# A minibinder interface on a Jiangella ketosteroid isomerase homolog

The target was a ketosteroid isomerase homolog from Jiangella, or possibly one domain of that protein. Its binding site combined a helix rich in charged residues, several strands and the surrounding loops. All structures and binding effects described here were predicted by computation, and none was measured in a laboratory.

Target sequence: MDTTEITALLDARSAAIHAKDLDRLMSFYADDIVYFDVVPPLFYAGADAMRDRFADWFARWSGPIGQQTEDVHVEDGGDVAVVRMLIRTSGTLATGREVGYWVRATDGLRRGAGGWTIAHEHVSLPVEFPQGTAAMHLVPGG

Starting binder, 81 residues in four helices: GLSAREEAIIEVLAELANMVSEDDPELAEEVRELVEDIRENGFDPQSPDFLRVLAKLEDYADQLDEEDRREMEAYLIIFQR

Predicted structure:
């Protein structure tokens, strides 16, 4: 299984997020992307909606947005691939507060003539019980 | 009208106001005023009033014991995502 093209795509995506380069970031996503975020709404459909969401997200940070990936696994099925990973998002919020937290991410990718694009992305956090709140403190291995 | 995300932000802020109201009724009032401003004018994540109130909520959370702090910080994720 040759995963080099997909891992290069993931690295380039992380660099675009770090730089808050919205045009570059959107280039990795299909026009018909469906995106499930940690927070409402239930889903985003289409590149325009996804672009608006990323622009809003970038505005929450006063500087670069760190993206550290762990436990990356690529299942390559030829013209379709699934990637699962843990991502630490970190940086300085617009309030001046420094934060860092891990999320779970799954990407569904589609291969076309020009290479791979992300057609589905799902980002999640576990839920704490009984409160029903996001578990923001969990880390890989523990 | 307000977007689904703005409606979620209002609901989270309303809950945060309730959480702080016993200990810091002045902060709770500031949060409720912010909710009314968002209802009227929409949400601006770069608004100085919003950022001031958010920073106060973050400082309040720092003073809580670990369990209560984690719960409140989970509500704040909507402002980080």
């Amino acid at each position: 299984m040759d995963t080099t093209e997909i891992t290069a795509l993931l690295d380039a995506r992380s660099a675009a997020i770090h730089a808050k380069d919205l045009d570059r970031l959107m280039s990795f996503y299909a026009d018909d992307i469906v995106y499930f975020d940690v927070v409402p709404p239930l889903f985003y459909a289409g590149a325009d909606a996804m672009r608006d969401r990323f622009a809003d997200w970038f505005a929450r940070w006063s500087g670069p947005i760190g993206q550290q990936t762990e436990d990356v696994h690529v299942e390559d099925g030829g013209d379709v691939a699934v990637v699962r990973m843990l991502i630490r998002t970190s940086g300085t919020l617009a309030t001046g507060r420094e934060v860092g937290y891990w999320v779970r991410a799954t990407d569904g990718l589609r291969r076309g003539a020009g290479g791979w694009t992300i057609a589905h992305e799902h980002v999640s956090l576990p839920v704490e019980f009984p409160q029903g709140t996001a578990a923001m403190h969990l880390v890989p291995g523990g | 009208g307000l977007s689904a995300r703005e409606e979620a932000i209002i609901e989270v802020l309303a809950e945060l106001a309730n959480m702080v109201s016993e200990d810091d009724p002045e902060l709770a009032e500031e949060v409720r005023e912010l909710v009314e401003d968002i209802r009227e004018n929409g949400f601006d994540p770069q608004s100085p009033d919003f950022l001031r109130v958010l920073a106060k909520l973050e400082d309040y959370a720092d003073q809580l014991d670990e369990e209560d702090r984690r719960e409140m910080e989970a509500y704040l994720i909507i402002f980080q995502r």

Each step was applied to the parent sequence, meaning the best design up to that point, and was compared with it.

## The C-terminal segment and helix 1

Step 1 combined R39Q and Q80I, which were predicted to strengthen binding and were carried forward. Binder position 39, in helix 2, had no persistent target contact as either residue. In helix 4, Ile80 rested against target Leu93 and Tyr101 and formed a backbone hydrogen bond to Trp57, just as Gln80 had. Binder Phe79 gained a backbone hydrogen bond to target Arg60, while binder Arg5 lost its bond to the backbone of target Pro40 and binder Ala74 lost contact with target Ala134. A nonpolar side chain plausibly suited the leucine and aromatic ring better than an amide, although neither change was tested alone.

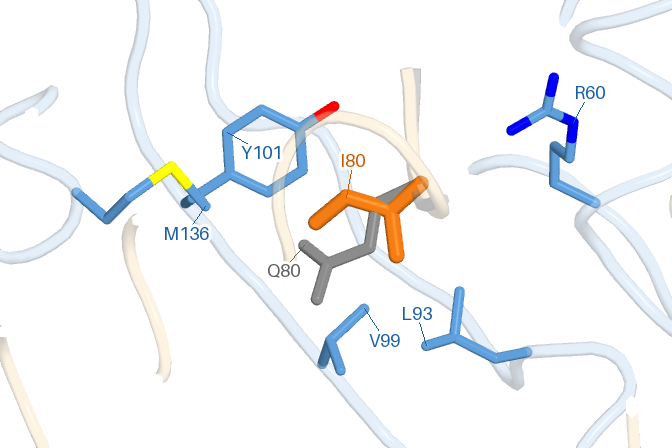
Q80I near target Leu93 and Tyr101, with the old side chain in gray, the new one in orange and target residues in blue. These views use one predicted model apiece and draw its polar contacts as dashes; the description keeps to bonds found in a majority of the models.

In step 2, A74Y gave a design expected to bind far more loosely, and it was discarded. Binder Ala74, in helix 4, had lain against target Thr133. The tyrosine variant could not be placed reliably on the target, so its contacts were unknown. A large ring probably had no room where the helix approached this loop.

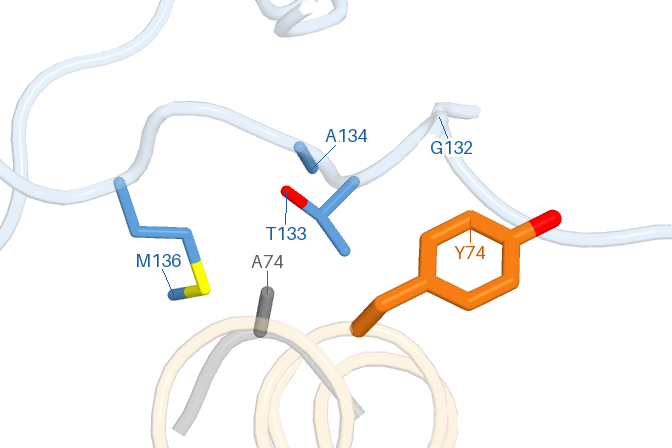
A74Y beside target Thr133, Ala134 and Met136.

The A4P change in step 3 was essentially neutral for predicted binding and was not kept. Alanine and proline both touched target Pro41, and proline is often tolerated this near the start of a helix. Binder Arg70 gained a hydrogen bond to target His137 and binder Tyr75 met target Thr133, without evident benefit.

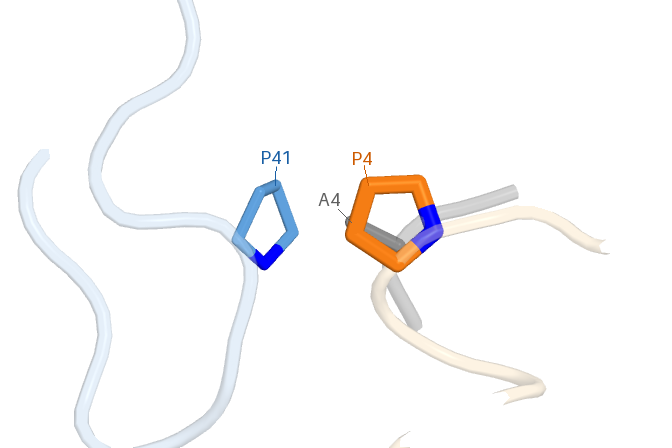
A4P next to target Pro41.

With R5Q and R81S applied in step 4, modelled binding was greatly reduced, and both were dropped. Binder Arg5 had touched target Val39 and formed a salt bridge with Asp56, whereas Gln5 only grazed the surface. At the binder's C-terminus, Arg81 had formed a salt bridge with target Asp37 and a hydrogen bond to Tyr35, while lying against Val38, Val39 and Tyr101. The short Ser81 retained only the Val39 contact and backbone hydrogen bonds, now to target Arg60 as well as Arg53. Losing two salt bridges was a likely cause, though the cost could not be divided between the changes.

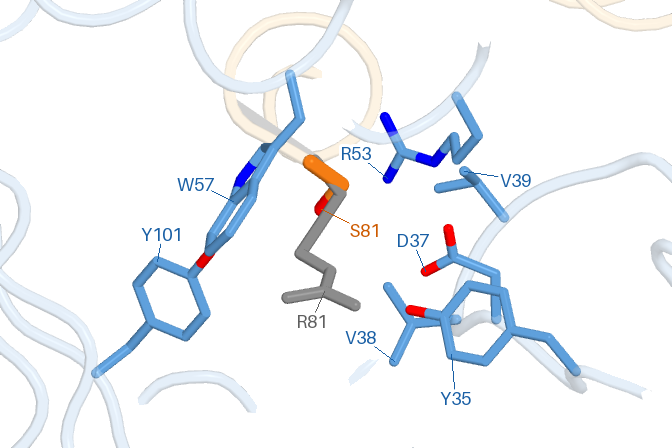
R81S among target Tyr35, Asp37, Val39, Arg53 and Tyr101.

Step 5 paired A8I with R70Y, and the prediction placed the pair far below the parent sequence, which was retained. Binder Ile8 sat against target Pro40 as alanine had, and binder Tyr70 met target His137 as arginine had. Only the contact between binder Ala4 and target Pro41 disappeared. These contacts did not explain so large a decline or show which change was responsible.

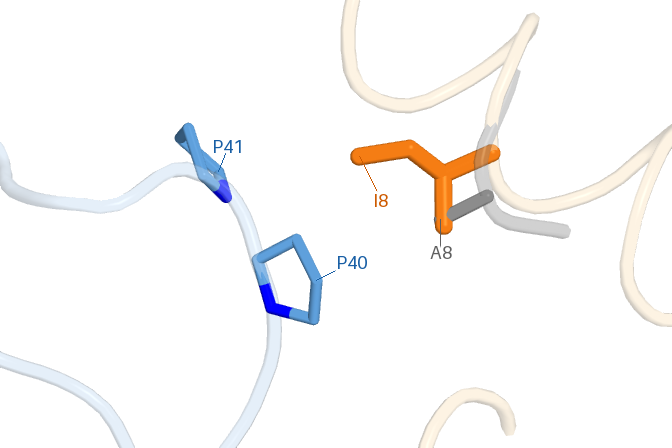
A8I beside target Pro40 and Pro41.

## Helix 4 along the target's C-terminal loop

In step 6, A74G was expected to strengthen binding, and it entered the parent sequence. Binder Ala74 had pressed against target Thr133, whereas glycine only brushed Thr133, Ala134 and Met136. Its neighbours gained contacts: binder Tyr75 reached target Thr133, and binder Ile77 reached target Tyr101 and Leu125. Glycine usually destabilizes a helix, but removing the methyl group may have let this one settle closer. Together with the tyrosine result, this suggested that position 74 had very little space.

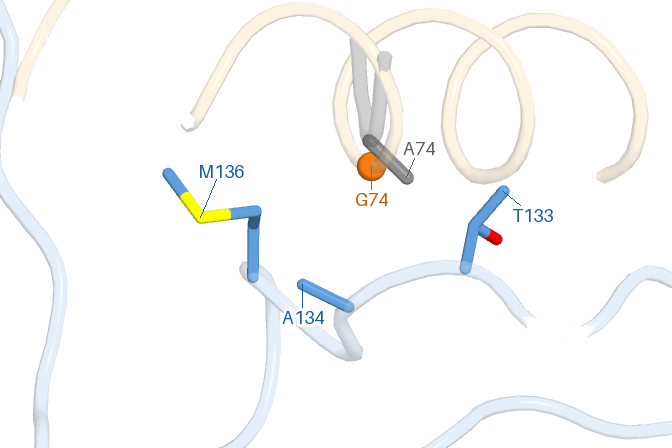
A74G near target Thr133, Ala134 and Met136.

For E73S, in step 7, the computed result was looser binding, and glutamate was retained. Both side chains made only glancing contact with target Met136, so the interface offered no direct explanation. Serine's weaker preference for a helix may have mattered beside the new binder Gly74.

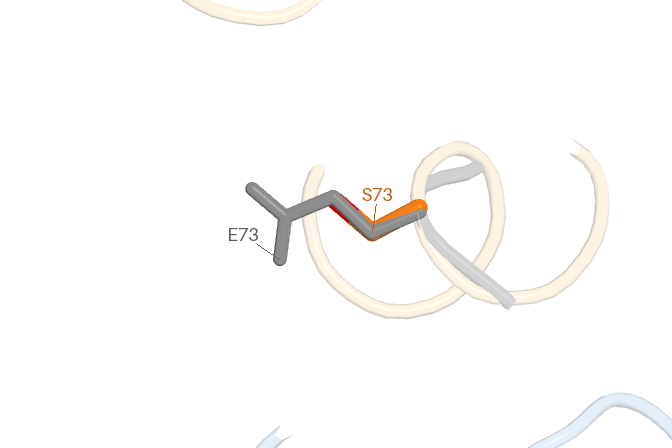
E73S, with no target residue close enough to be shown.

## Charged positions and the helix backbone

The R5K and L76M changes in step 8 helped predicted binding, and both were carried forward. In this parent sequence, binder Arg5 touched target Val39 and lay near the like charges of Arg53 and Arg60. Lys5 formed a salt bridge with target Asp56 and remained near only Arg60 of the two arginines. Binder position 76, in helix 4, had no lasting target contact before or after. Binder Arg81 also gained a hydrogen bond to target Tyr101, while binder Ile80 lost a contact with target Trp61. Lysine may have found a better balance of attraction and repulsion, but a contribution from Met76 could not be excluded.

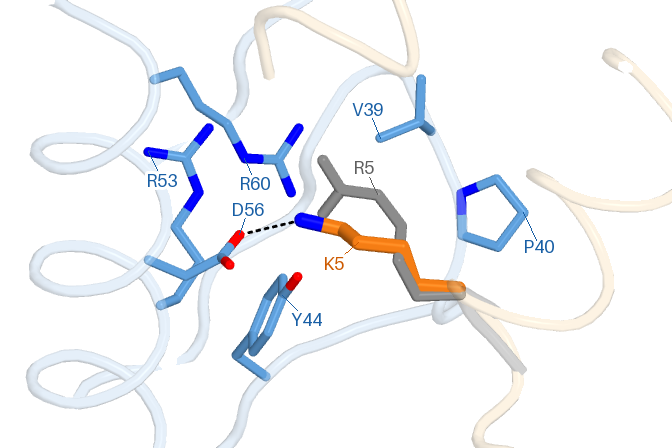
R5K near target Arg53, Asp56 and Arg60.

With E58G and D59F introduced into helix 3 in step 9, binding was predicted to be reduced, and neither was kept. Binder Glu58 and Asp59 had each formed a salt bridge with target Arg97, and Glu58 had also packed against Thr95 and hydrogen-bonded to it. Gly58 retained only a backbone hydrogen bond to Arg97, which Phe59 scarcely reached. Binder Glu73 took up a salt bridge with that arginine and binder Gly74 gained a backbone hydrogen bond with target Ala134, but binder Arg81 lost its bond to target Tyr101. The new interactions apparently did not compensate for removing two acids from around a positive charge.

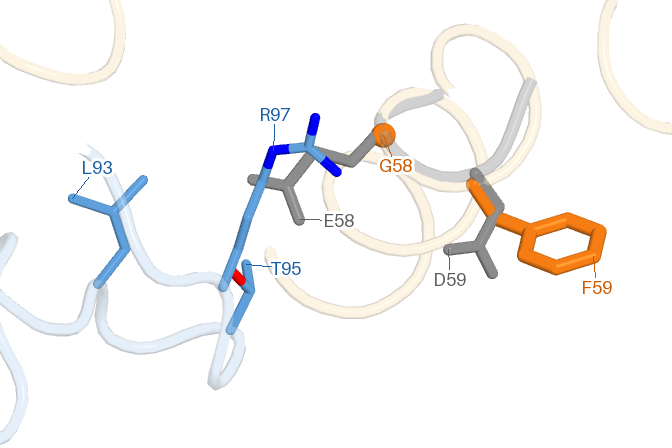
E58G and D59F beside target Thr95 and Arg97.

In step 10, the calculation put I77P far below the parent sequence, and it was set aside. Binder Pro77 kept isoleucine's contacts with target Ala134 and Met136 and added Leu125, and the Gly74 bond to Ala134 appeared again. However, binder Ile78 lost its backbone hydrogen bond to target Arg60. Binder Ala4 and Ala8 also left target Pro41 and Pro40, and binder Lys5 approached target Arg53. Proline lacks the amide hydrogen needed within a helix, so it probably distorted helix 4 and shifted the binder.

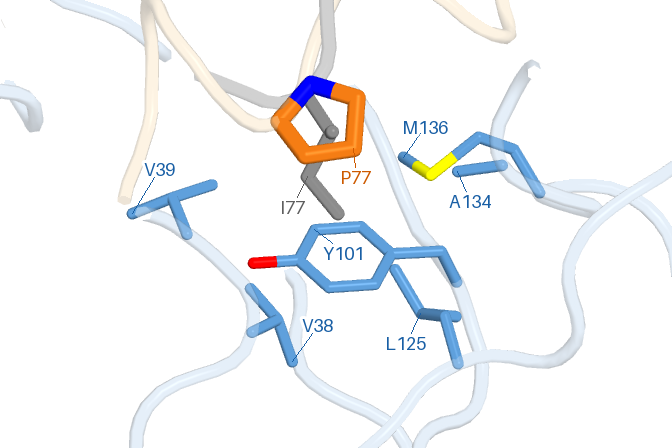
I77P among target Leu125, Ala134 and Met136.

The E40A change in step 11 was expected to leave binding about the same and was not adopted. Binder position 40 lay in helix 2, where neither glutamate nor alanine made regular contact with the target.

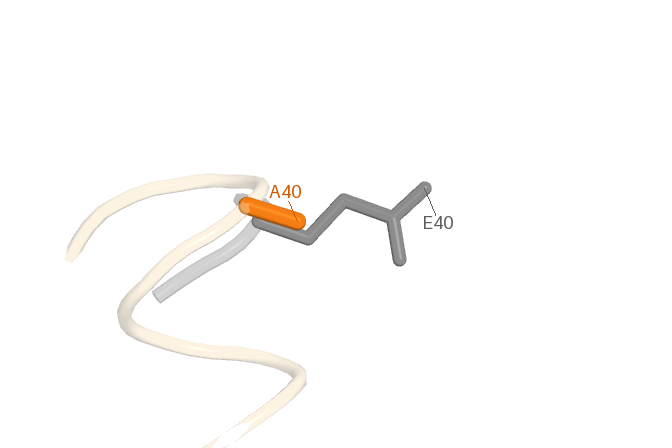
E40A, with no target residue near enough to appear.

## The rim of the interface and the terminal arginine

With A55S and E67Y, in step 12, the design was modelled to bind much like the parent sequence, which stayed in place. In helix 3, binder Ser55 touched target Thr95 as alanine had, a modest exchange between small side chains. In helix 4, binder position 67 only skimmed target Gln131, whether it held an acid or an aromatic ring.

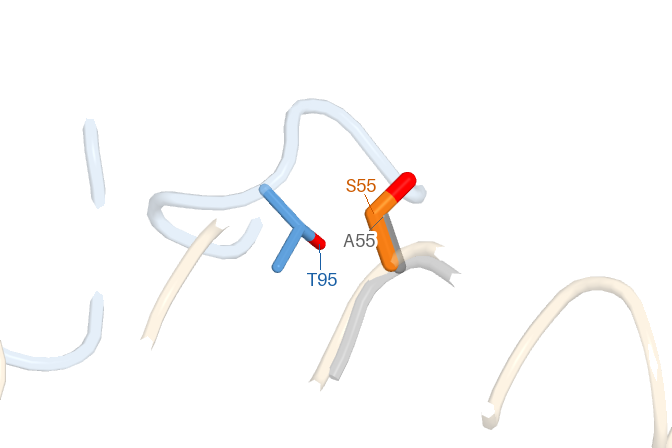
A55S next to target Thr95.

The E67G change in step 13 was roughly neutral for computed binding and was not kept. Glycine gave up the marginal contact with target Gln131, and binder Arg70 gained a hydrogen bond to target His137. As in step 3, that bond brought no clear advantage, and the side chain at binder position 67 appeared dispensable.

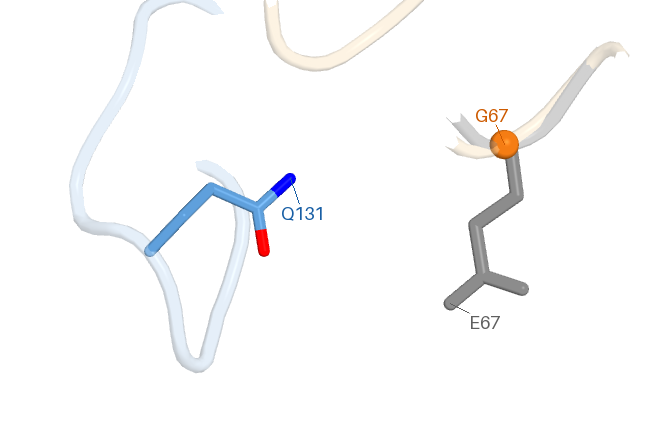
E67G near target Gln131.

With E71K and I78L applied in step 14, predicted binding was reduced, and the pair was discarded. Binder Lys71 still touched target Gln131, and binder Leu78 kept both the packing against target Val39 and the backbone hydrogen bond to Arg60. Binder Ile77 gained a contact with Val39, while binder Arg81 lost its hydrogen bond to target Tyr101. Either the charge reversal or the altered branching could have been responsible, and the contacts did not distinguish them.

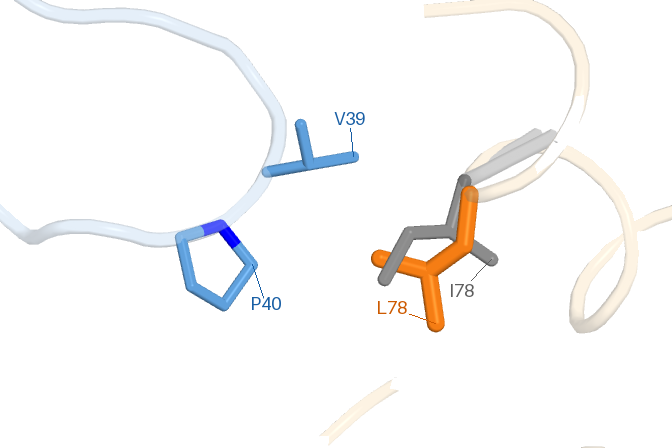
I78L beside target Val39 and Pro40.

In step 15, the prediction ranked R81W far below the parent sequence, and arginine was retained. Binder Trp81 spread across target Val38, Val39, Tyr101, Val103 and Val123 and hydrogen-bonded to Asp37. It lacked arginine's salt bridge with Asp37, its hydrogen bonds to Tyr35 and Tyr101, and its backbone bond to Arg53. Binder Ala4 also lost target Pro41, and binder Lys5 moved near target Arg53. Broader nonpolar contact apparently could not replace the charged network, consistent with the serine variant in step 4.

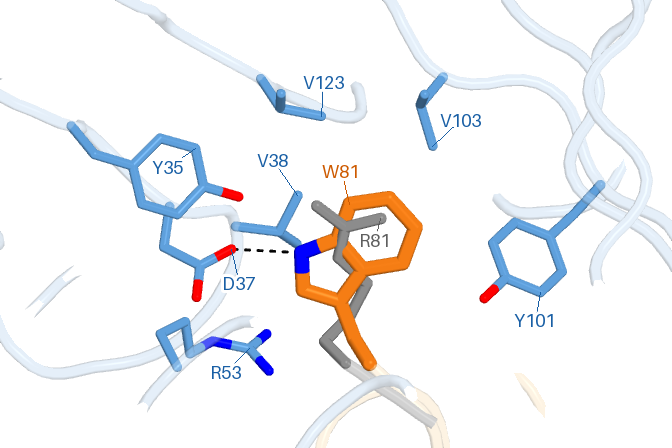
R81W among target Tyr35, Asp37, Tyr101, Val103 and Val123.

Step 16 combined A8R and E67D, which were expected to leave binding essentially unchanged and were not adopted. Binder Arg8 lay against target Pro40 as alanine had, showing that a longer, flexible side chain could fit there. Binder Asp67 made no sustained contact. Binder Gly74 gained the backbone hydrogen bond with target Ala134, and binder Arg81 lost its bond to target Tyr101, so that loss did not always accompany a decline.

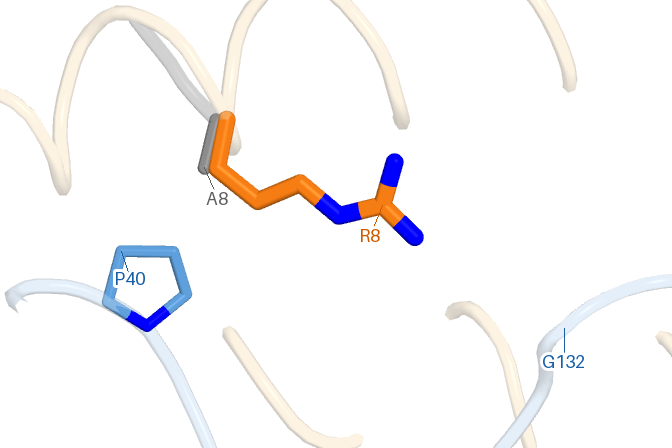
A8R near target Pro40 and Gly132.

## The interface as a whole

The best design arose at step 8 and carried R5K, R39Q, A74G, L76M and Q80I. It was predicted to bind far better than the starting binder, with a confidently modelled interface.

Final sequence: GLSAKEEAIIEVLAELANMVSEDDPELAEEVRELVEDIQENGFDPQSPDFLRVLAKLEDYADQLDEEDRREMEGYMIIFIR

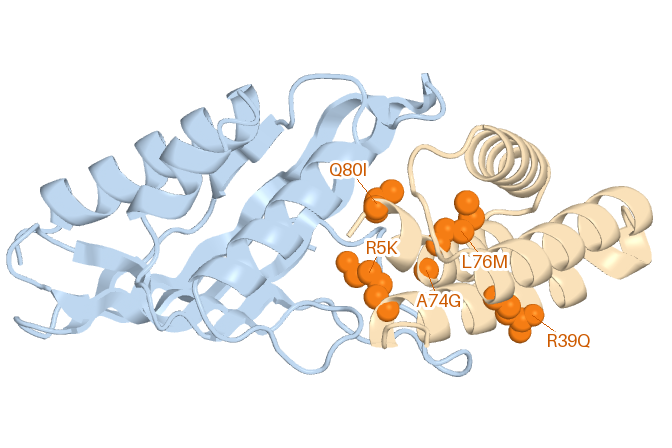
The whole final complex, with the target in pale blue, the binder in pale orange and side chains that differ from the start as orange spheres.

The predictions favored arginine at binder position 81, pairing with target Asp37 and hydrogen-bonding to Tyr35. They also favored lysine at position 5, facing target Asp56, and acids at 58 and 59, which joined binder Asp62 around target Arg97, although these positions were only changed in pairs. Helix 4 did best with glycine at 74 beside the target's Thr133 loop. It also carried isoleucines at 77, 78 and 80, against target Met136, Val39, and Leu93 with Tyr101, respectively, while its backbone hydrogen-bonded to target Trp57 and Arg60.

Binder positions 4, 40, 55 and 67 tolerated the substitutions tried. The predictions argued most strongly against a bulky ring at 74, proline at 77, replacement of the terminal arginine and the combination of Ile8 with Tyr70, and less strongly against serine at 73 and the combination of Lys71 with Leu78.